# Exploring an antibody interface with a Burkholderiales cytoplasmic protein

The target is a cytoplasmic protein from Burkholderiales, possibly a single domain of it: MPKLNLIVHGSFLAALLALSGGAALAQDPTKVAPEIYKVTSDNQYARVLDIHLKPGAKSPMHSHPGYVAVALTPCKVRFSTPGGKSQEVEFKSGEASWRDSESHSVENLGTAECHVMNIEVKNATKEKKK

The starting antibody Fv, with its heavy (H:) and light (L:) chains each numbered sequentially: VH: EVQLVQSGPELKKPGASVKVSCKASGYTFTSHLINWVRQAPGQGLEWMGWIDTKTGQPTYADDFKGRFVFSLDTSVSTAYLQISSLKAEDTAVYYCERQDDDDNWGQGTLVTVSS VL: DIQVTQSPSSLSASVGDRVTITCITSTDVHNKLNWYQQKPGKVPKLLISGATTLEPGVPSRFSGSGSGTDFTLTISSLQPEDVATYYCLQYAAVALTFGQGTKVEIK

Co-folded model of the target and the binder:
Amino acid sequence: MPKLNLIVHGSFLAALLALSGGAALAQDPTKVAPEIYKVTSDNQYARVLDIHLKPGAKSPMHSHPGYVAVALTPCKVRFSTPGGKSQEVEFKSGEASWRDSESHSVENLGTAECHVMNIEVKNATKEKKK
Amino acid sequence: EVQLVQSGPELKKPGASVKVSCKASGYTFTSHLINWVRQAPGQGLEWMGWIDTKTGQPTYADDFKGRFVFSLDTSVSTAYLQISSLKAEDTAVYYCERQDDDDNWGQGTLVTVSS
Amino acid sequence: DIQVTQSPSSLSASVGDRVTITCITSTDVHNKLNWYQQKPGKVPKLLISGATTLEPGVPSRFSGSGSGTDFTLTISSLQPEDVATYYCLQYAAVALTFGQGTKVEIK
Repeated sequence: MPKLNLIVHGSFLAALLALSGGAALAQDPTKVAPEIYKVTSDNQYARVLDIHLKPGAKSPMHSHPGYVAVALTPCKVRFSTPGGKSQEVEFKSGEASWRDSESHSVENLGTAECHVMNIEVKNATKEKKK
Repeated sequence: EVQLVQSGPELKKPGASVKVSCKASGYTFTSHLINWVRQAPGQGLEWMGWIDTKTGQPTYADDFKGRFVFSLDTSVSTAYLQISSLKAEDTAVYYCERQDDDDNWGQGTLVTVSS
Repeated sequence: DIQVTQSPSSLSASVGDRVTITCITSTDVHNKLNWYQQKPGKVPKLLISGATTLEPGVPSRFSGSGSGTDFTLTISSLQPEDVATYYCLQYAAVALTFGQGTKVEIK
């Protein structure tokens, strides 16, 4: 009988994790990699992260709400997600792009530091409709 | 060609430990995460966690925090799953998986825990 | 953690039938959802990545649709070799979640 296999545990686990905030808090980039992700502004609308990723460095796996990423330097990076395909991406200096909520790690494949600003939008996950 | 080859089946008693290996070949081992997935007999797939093969940092699903430990030996391109204090409910097939251009699963390792 | 509810848990259909399987997530996962096939005695195989992208070598009778919280795997004309259990997986969060699976059988 499939009904019991997940309904109780799934709901229970989801509620406990949401209430405790354990895995989500541990995956905040400013908590798991404070030397890379530094908060420069945080208010009711947005949190701004200043990001410095040295050549060859790879961030721990971390989560973002929906955000705007602005490359302040040219960057060549590899994004890795646990369940998705890795992507090698090059950004030009000044390039800005929207990224949906996701979890990933980022490796700097270049020979220079990646300097990026992320503007996390605090209602981004509520923007599920288009 | 990308391959993940896992260690053979294990028969253990409750309270024992087991270490499952997952040897990767055909790619740069540290460029991709390794997921661990459990499937109890007749049951569905259950994500246990992953390990970052470059940094060695593991992440565990909540139900697998404690007795389950992921580790690496990058010199032989191998990921490990260790289960301590084995219980009968740990009887399952354990898979390692790498997701990228090709979806690659190990062949699975049956761990049987019985008195 | 993101809950994933897959339905139905099992189904039986005739060869040639259109089969649909759904996954509903507790939060918006955008397109971060995969579909896997596991034939009896075999390892799982990725069919659809990113909700809609058909993987190489997968027959065109398989398709994925949806985004956000509601996702569907469709087999347009069921074949005998499609007897398997199908799973969705969300990977939007750091903690991945499989659906509980849908067993597909031939009548």

Every structure here, and every gain, loss or tie, is a computed estimate rather than a measurement.

## Round 1: H:K54->R/L:N34->T

What happens with arginine in CDR-H2 and threonine in CDR-L1? The pair is predicted to be strongly deleterious. H:K54 packs against target K58 and forms a salt bridge with E107, while L:N34 hydrogen-bonds to the target's G83 backbone. Arginine keeps the charge but changes its shape, and threonine has a shorter reach. The variant cannot be placed reliably, and either swap could be responsible.

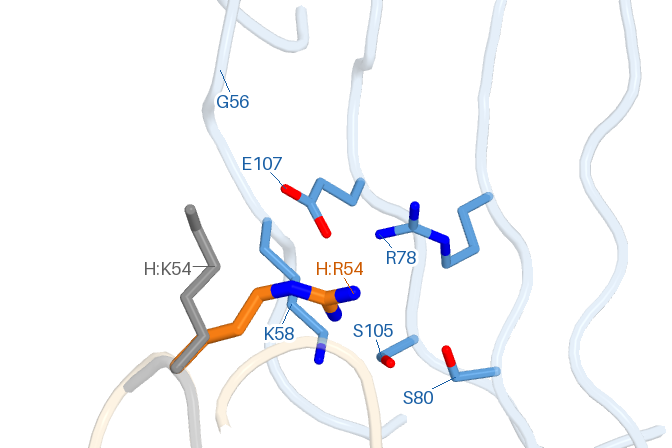
H:K54->R overlaid on the earlier pose near target G56, K58 and E107, with the old side chain gray, the new one orange and the target blue. The close-ups each come from a single predicted structure, whose polar contacts are dashed; the text follows the consensus of the predictions, so the two can differ.

## Round 2: H:N35->K/L:V94->A

How does a longer CDR-H1 side chain combine with a shorter one in CDR-L3? The predicted effect is neutral, so the start remains the current lead. Lysine preserves H:N35's hydrogen bond to the target's P82 backbone. Alanine gives up valine's packing on target Q27 and M61 but retains the backbone bond to S103. The pose shifts and H:K54 stops packing on E107, suggesting some room for adjustment.

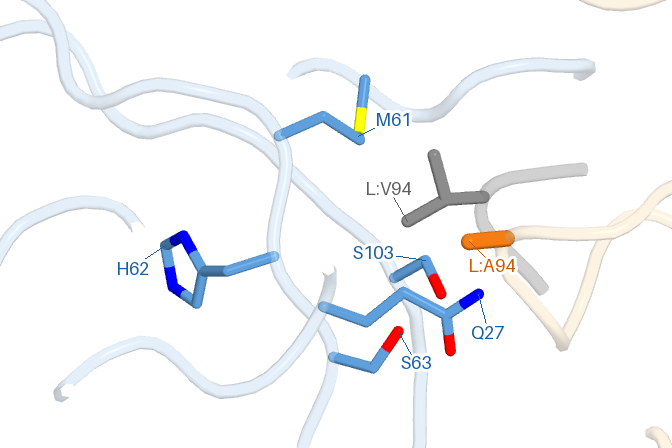
L:V94->A beside target Q27, M61 and S103.

## Round 3: H:H32->Y/L:Y91->F

Can one aromatic ring stand in for another? These swaps are predicted to be very harmful. H:H32 only grazes target S86, whereas L:Y91 lies against G83 and G84, and the variant has no dependable pose. A larger ring in CDR-H1 or a missing hydroxyl in CDR-L3 might matter, but the contacts cannot settle it.

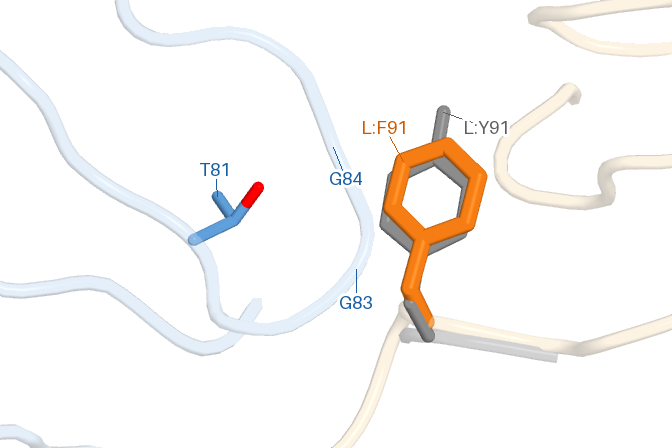
L:Y91->F overlaid on the earlier pose near target T81, G83 and G84.

## Round 4: H:T30->K/H:D100->E

What comes of adding a charge in CDR-H1 and lengthening an acid in CDR-H3? Together they are predicted to be harmless but no improvement. H:30 makes no lasting target contact either way. Glutamate keeps aspartate's bond to the target's S86 backbone and adds packing and hydrogen bonding to that serine, but loses the backbone bond to K85. As the pose moves, H:K54 and L:V94 shed some packing, perhaps canceling the gain.

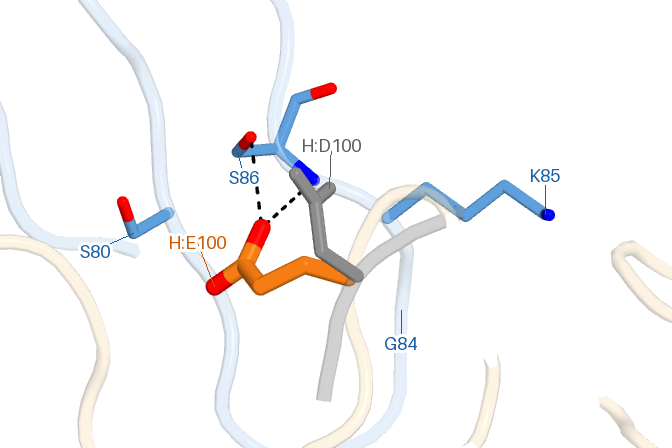
H:D100->E beside target G84, K85 and S86.

## Round 5: H:L33->R

Does arginine suit this CDR-H1 position? The swap is predicted to be severely deleterious. Leucine lightly brushes target M61, T81 and P82; with arginine, no reliable pose emerges. A long, charged side chain probably fits poorly against this uncharged patch.

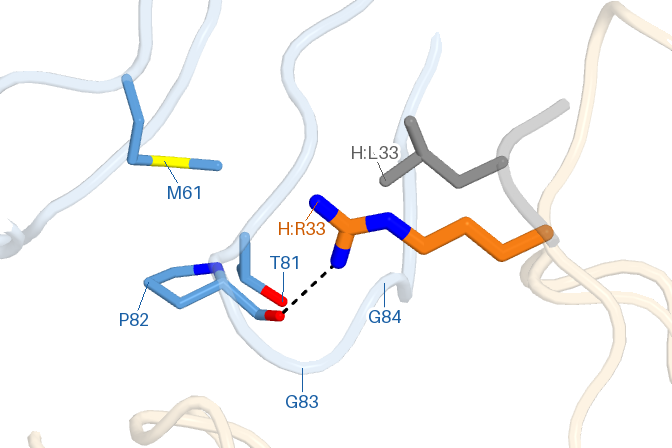
H:L33->R near target M61, T81 and P82.

## Round 6: L:S49->R

What about arginine in the light-chain framework? It is predicted to be harmful. The small serine just reaches target K85, and the variant's placement is uncertain. Crowding or repulsion between positive charges is a plausible cause.

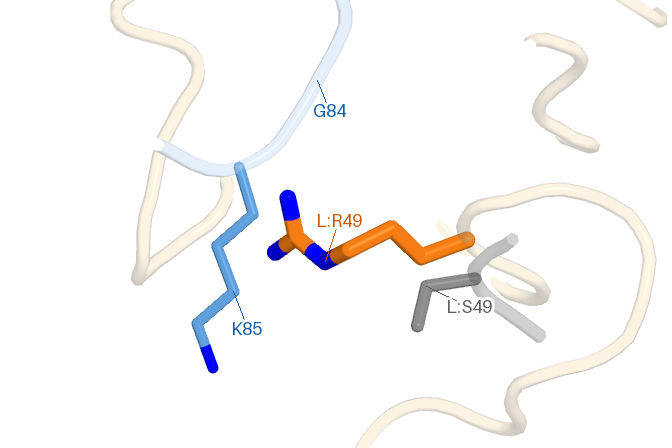
L:S49->R near target G84 and K85.

## Round 7: L:H30->R

And arginine in CDR-L1? Here the prediction is neutral, and the current lead stands. Histidine rests against target D100 and S101. Arginine keeps the S101 packing and hydrogen-bonds to its backbone, but leaves D100, apparently an even trade. A nearby acid does not guarantee a salt bridge.

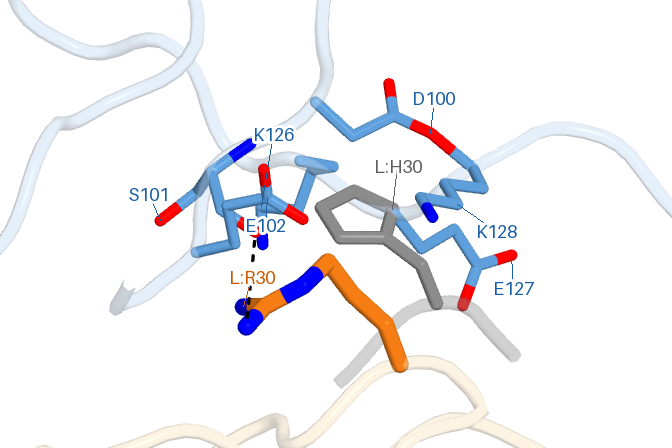
L:H30->R near target D100, S101 and E102.

## Round 8: L:A92->F

How does a large ring fare in place of a CDR-L3 methyl group? It is predicted to be beneficial, and becomes the current lead. Alanine engages target S103 through main-chain hydrogen bonds. Phenylalanine retains part of that bonding and adds packing against S101 and E102. The extra covered surface seems to outweigh the loss of L:V94's bond to S103 as the pose shifts.

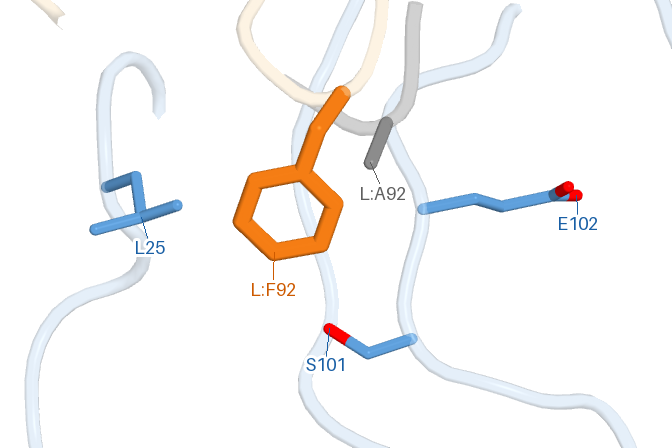
L:A92->F beside target L25, S101 and E102.

## Round 9: H:I34->L/H:Q99->M

What follows from leucine in CDR-H1 and methionine in CDR-H3? The combination is predicted to be helpful, and both swaps carry forward. H:34 has no steady target contact before or after. Methionine packs on target G83 as glutamine does, and its backbone now hydrogen-bonds to that of K85.

The pose also moves: H:H32 bonds to target S86, and H:L33 slides from P82 onto G83 and G84. H:N35 loses its bond to P82, and L:K32 its packing on E102. A closer fit along the target's G83–S86 stretch may explain the gain, though neither swap can be credited alone.

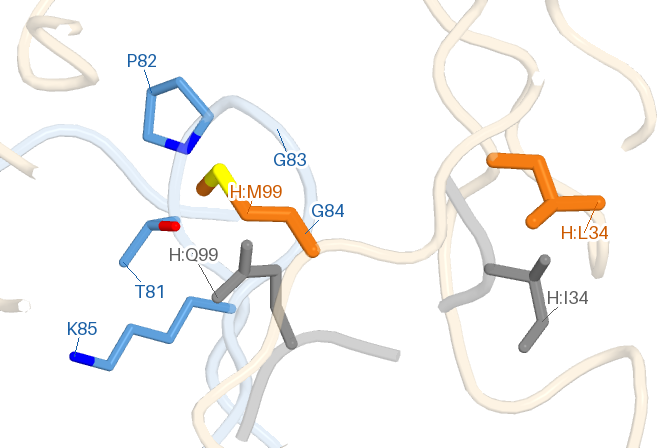
H:I34->L/H:Q99->M with target P82, G83, G84 and K85.

## Round 10: H:T55->L

Does leucine suit a CDR-H2 position where threonine makes no steady contact? The prediction is beneficial, giving a new current lead. Leucine reaches target K58 and P60, where lysine's hydrocarbon stem and proline's ring offer plausible nonpolar partners. Elsewhere, H:D100 gains a hydrogen bond to target S86, while L:F92 releases E102 and S103.

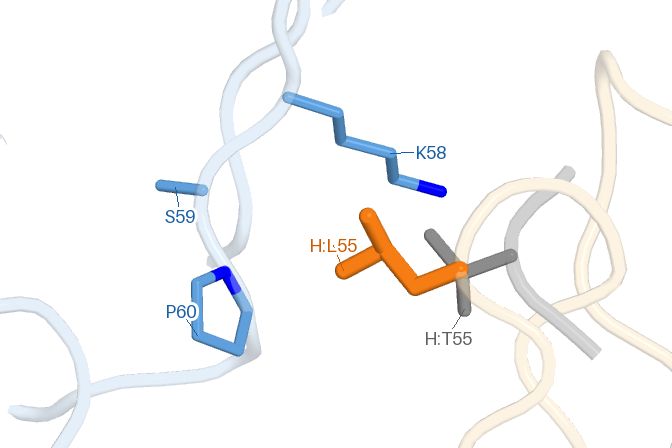
H:T55->L beside target K58, S59 and P60.

## Round 11: L:T52->R

What does a positive charge do in CDR-L2? It is predicted to be neutral and is not kept. Neither threonine nor arginine holds a contact with the target, which probably leaves the charge little to influence.

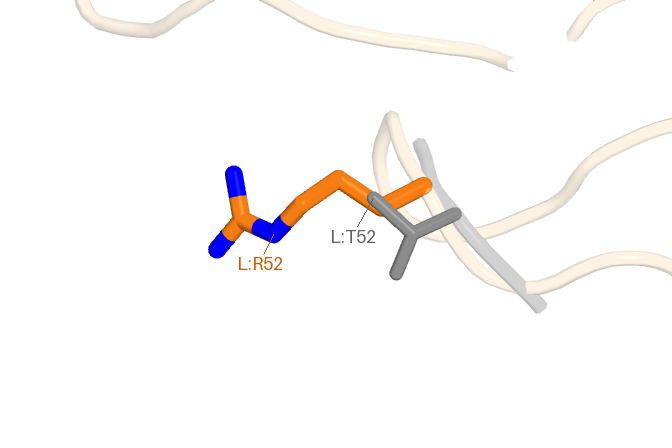
L:T52->R, with no target residue close enough to draw.

## Round 12: H:T59->P

How is proline received in CDR-H2? The swap is predicted to be deleterious. Neither residue steadily touches the target, yet the pose shifts: L:F92 regains its bond to target S103 and H:H32 loses its bond to S86. Proline's constrained backbone may act indirectly by reshaping the loop.

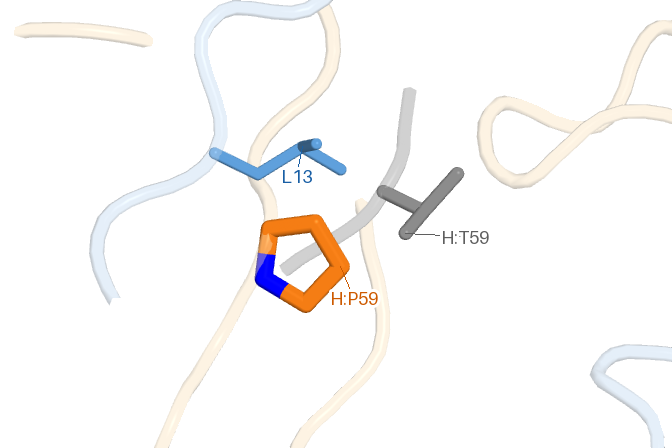
H:T59->P near target L13.

## Round 13: L:A93->V

What does a little more bulk do in CDR-L3? Valine is predicted to be harmful. Alanine grazes target P82, while valine brushes A23 and A24 in a shifted pose. H:M99 picks up packing on target G84, L:N34 bonds to G83, and L:E55 pairs with K85. However, H:H32 loses S86 and H:L33 leaves G83 and G84, hinting that these CDR-H1 contacts are worth more than their replacements.

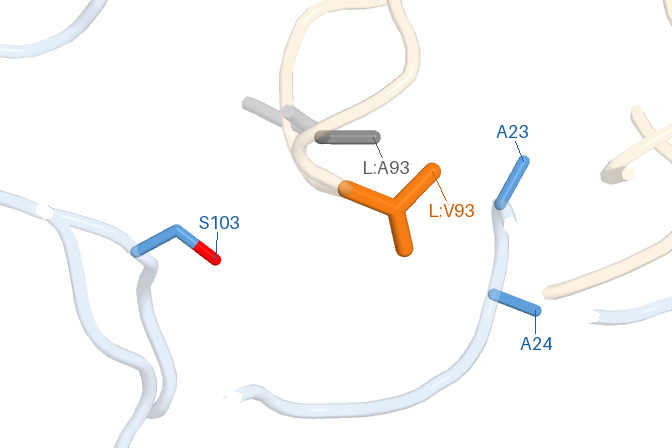
L:A93->V near target A23, A24 and S103.

## Round 14: H:K54->M/H:D101->R

What if one charge is removed and another reversed? The predicted result is deleterious. Methionine preserves H:K54's packing on target K58 and E107, but loses the E107 salt bridge and a hydrogen bond to the G56 backbone. In CDR-H3, arginine trades H:D101's salt bridge with target K85 for a backbone bond. H:H32, H:N35 and H:M99 also lose contacts along G83–S86. Broken charge pairing is a likely cause, though the swaps cannot be separated.

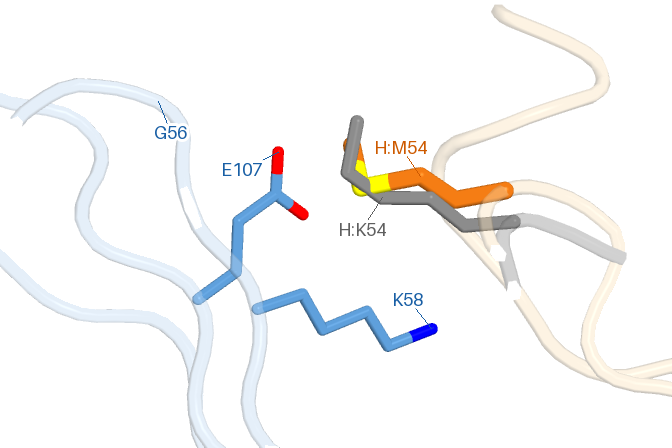
H:K54->M beside target G56, K58 and E107.

## The resulting design

The best design is the round 10 lead, carrying H:I34->L/H:T55->L/H:Q99->M/L:A92->F. It is predicted to be far better than the start, with a confidently modelled interface.

Its sequence: VH: EVQLVQSGPELKKPGASVKVSCKASGYTFTSHLLNWVRQAPGQGLEWMGWIDTKLGQPTYADDFKGRFVFSLDTSVSTAYLQISSLKAEDTAVYYCERMDDDDNWGQGTLVTVSS VL: DIQVTQSPSSLSASVGDRVTITCITSTDVHNKLNWYQQKPGKVPKLLISGATTLEPGVPSRFSGSGSGTDFTLTISSLQPEDVATYYCLQYFAVALTFGQGTKVEIK

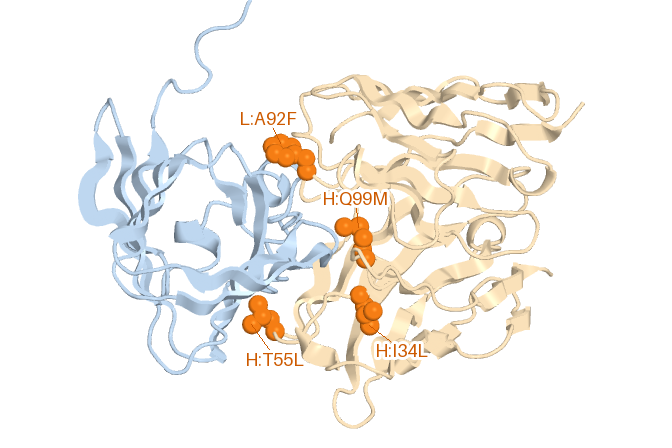
The whole final complex, with the target pale blue, the binder pale orange and the changed side chains as orange spheres.

## What this target wants

The predictions favor a close fit around the target's P82–S86 loop and strand. H:L33, H:W50, H:M99, L:Y91 and L:L96 supply nonpolar and aromatic packing, while H:H32, H:N35 and H:D100 supply polar groups for hydrogen bonds. H:M99 arrived with H:L34, so their benefit is shared.

They also favor complementary charges: acids at H:52 and H:101 facing target K58 and K85, and lysine at H:54 facing E107. Both replacements for that lysine fared poorly, although each came with another swap. The clearest single gains come from added hydrophobic contact, with leucine at H:55 against target K58 and P60, and phenylalanine at L:92 against S101.

The predictions argue against arginine at H:33 or L:49, proline at H:59, valine at L:93, and the combination H:H32->Y/L:Y91->F. Positive charges added at L:30 or L:52 appear tolerated but bring no expected benefit.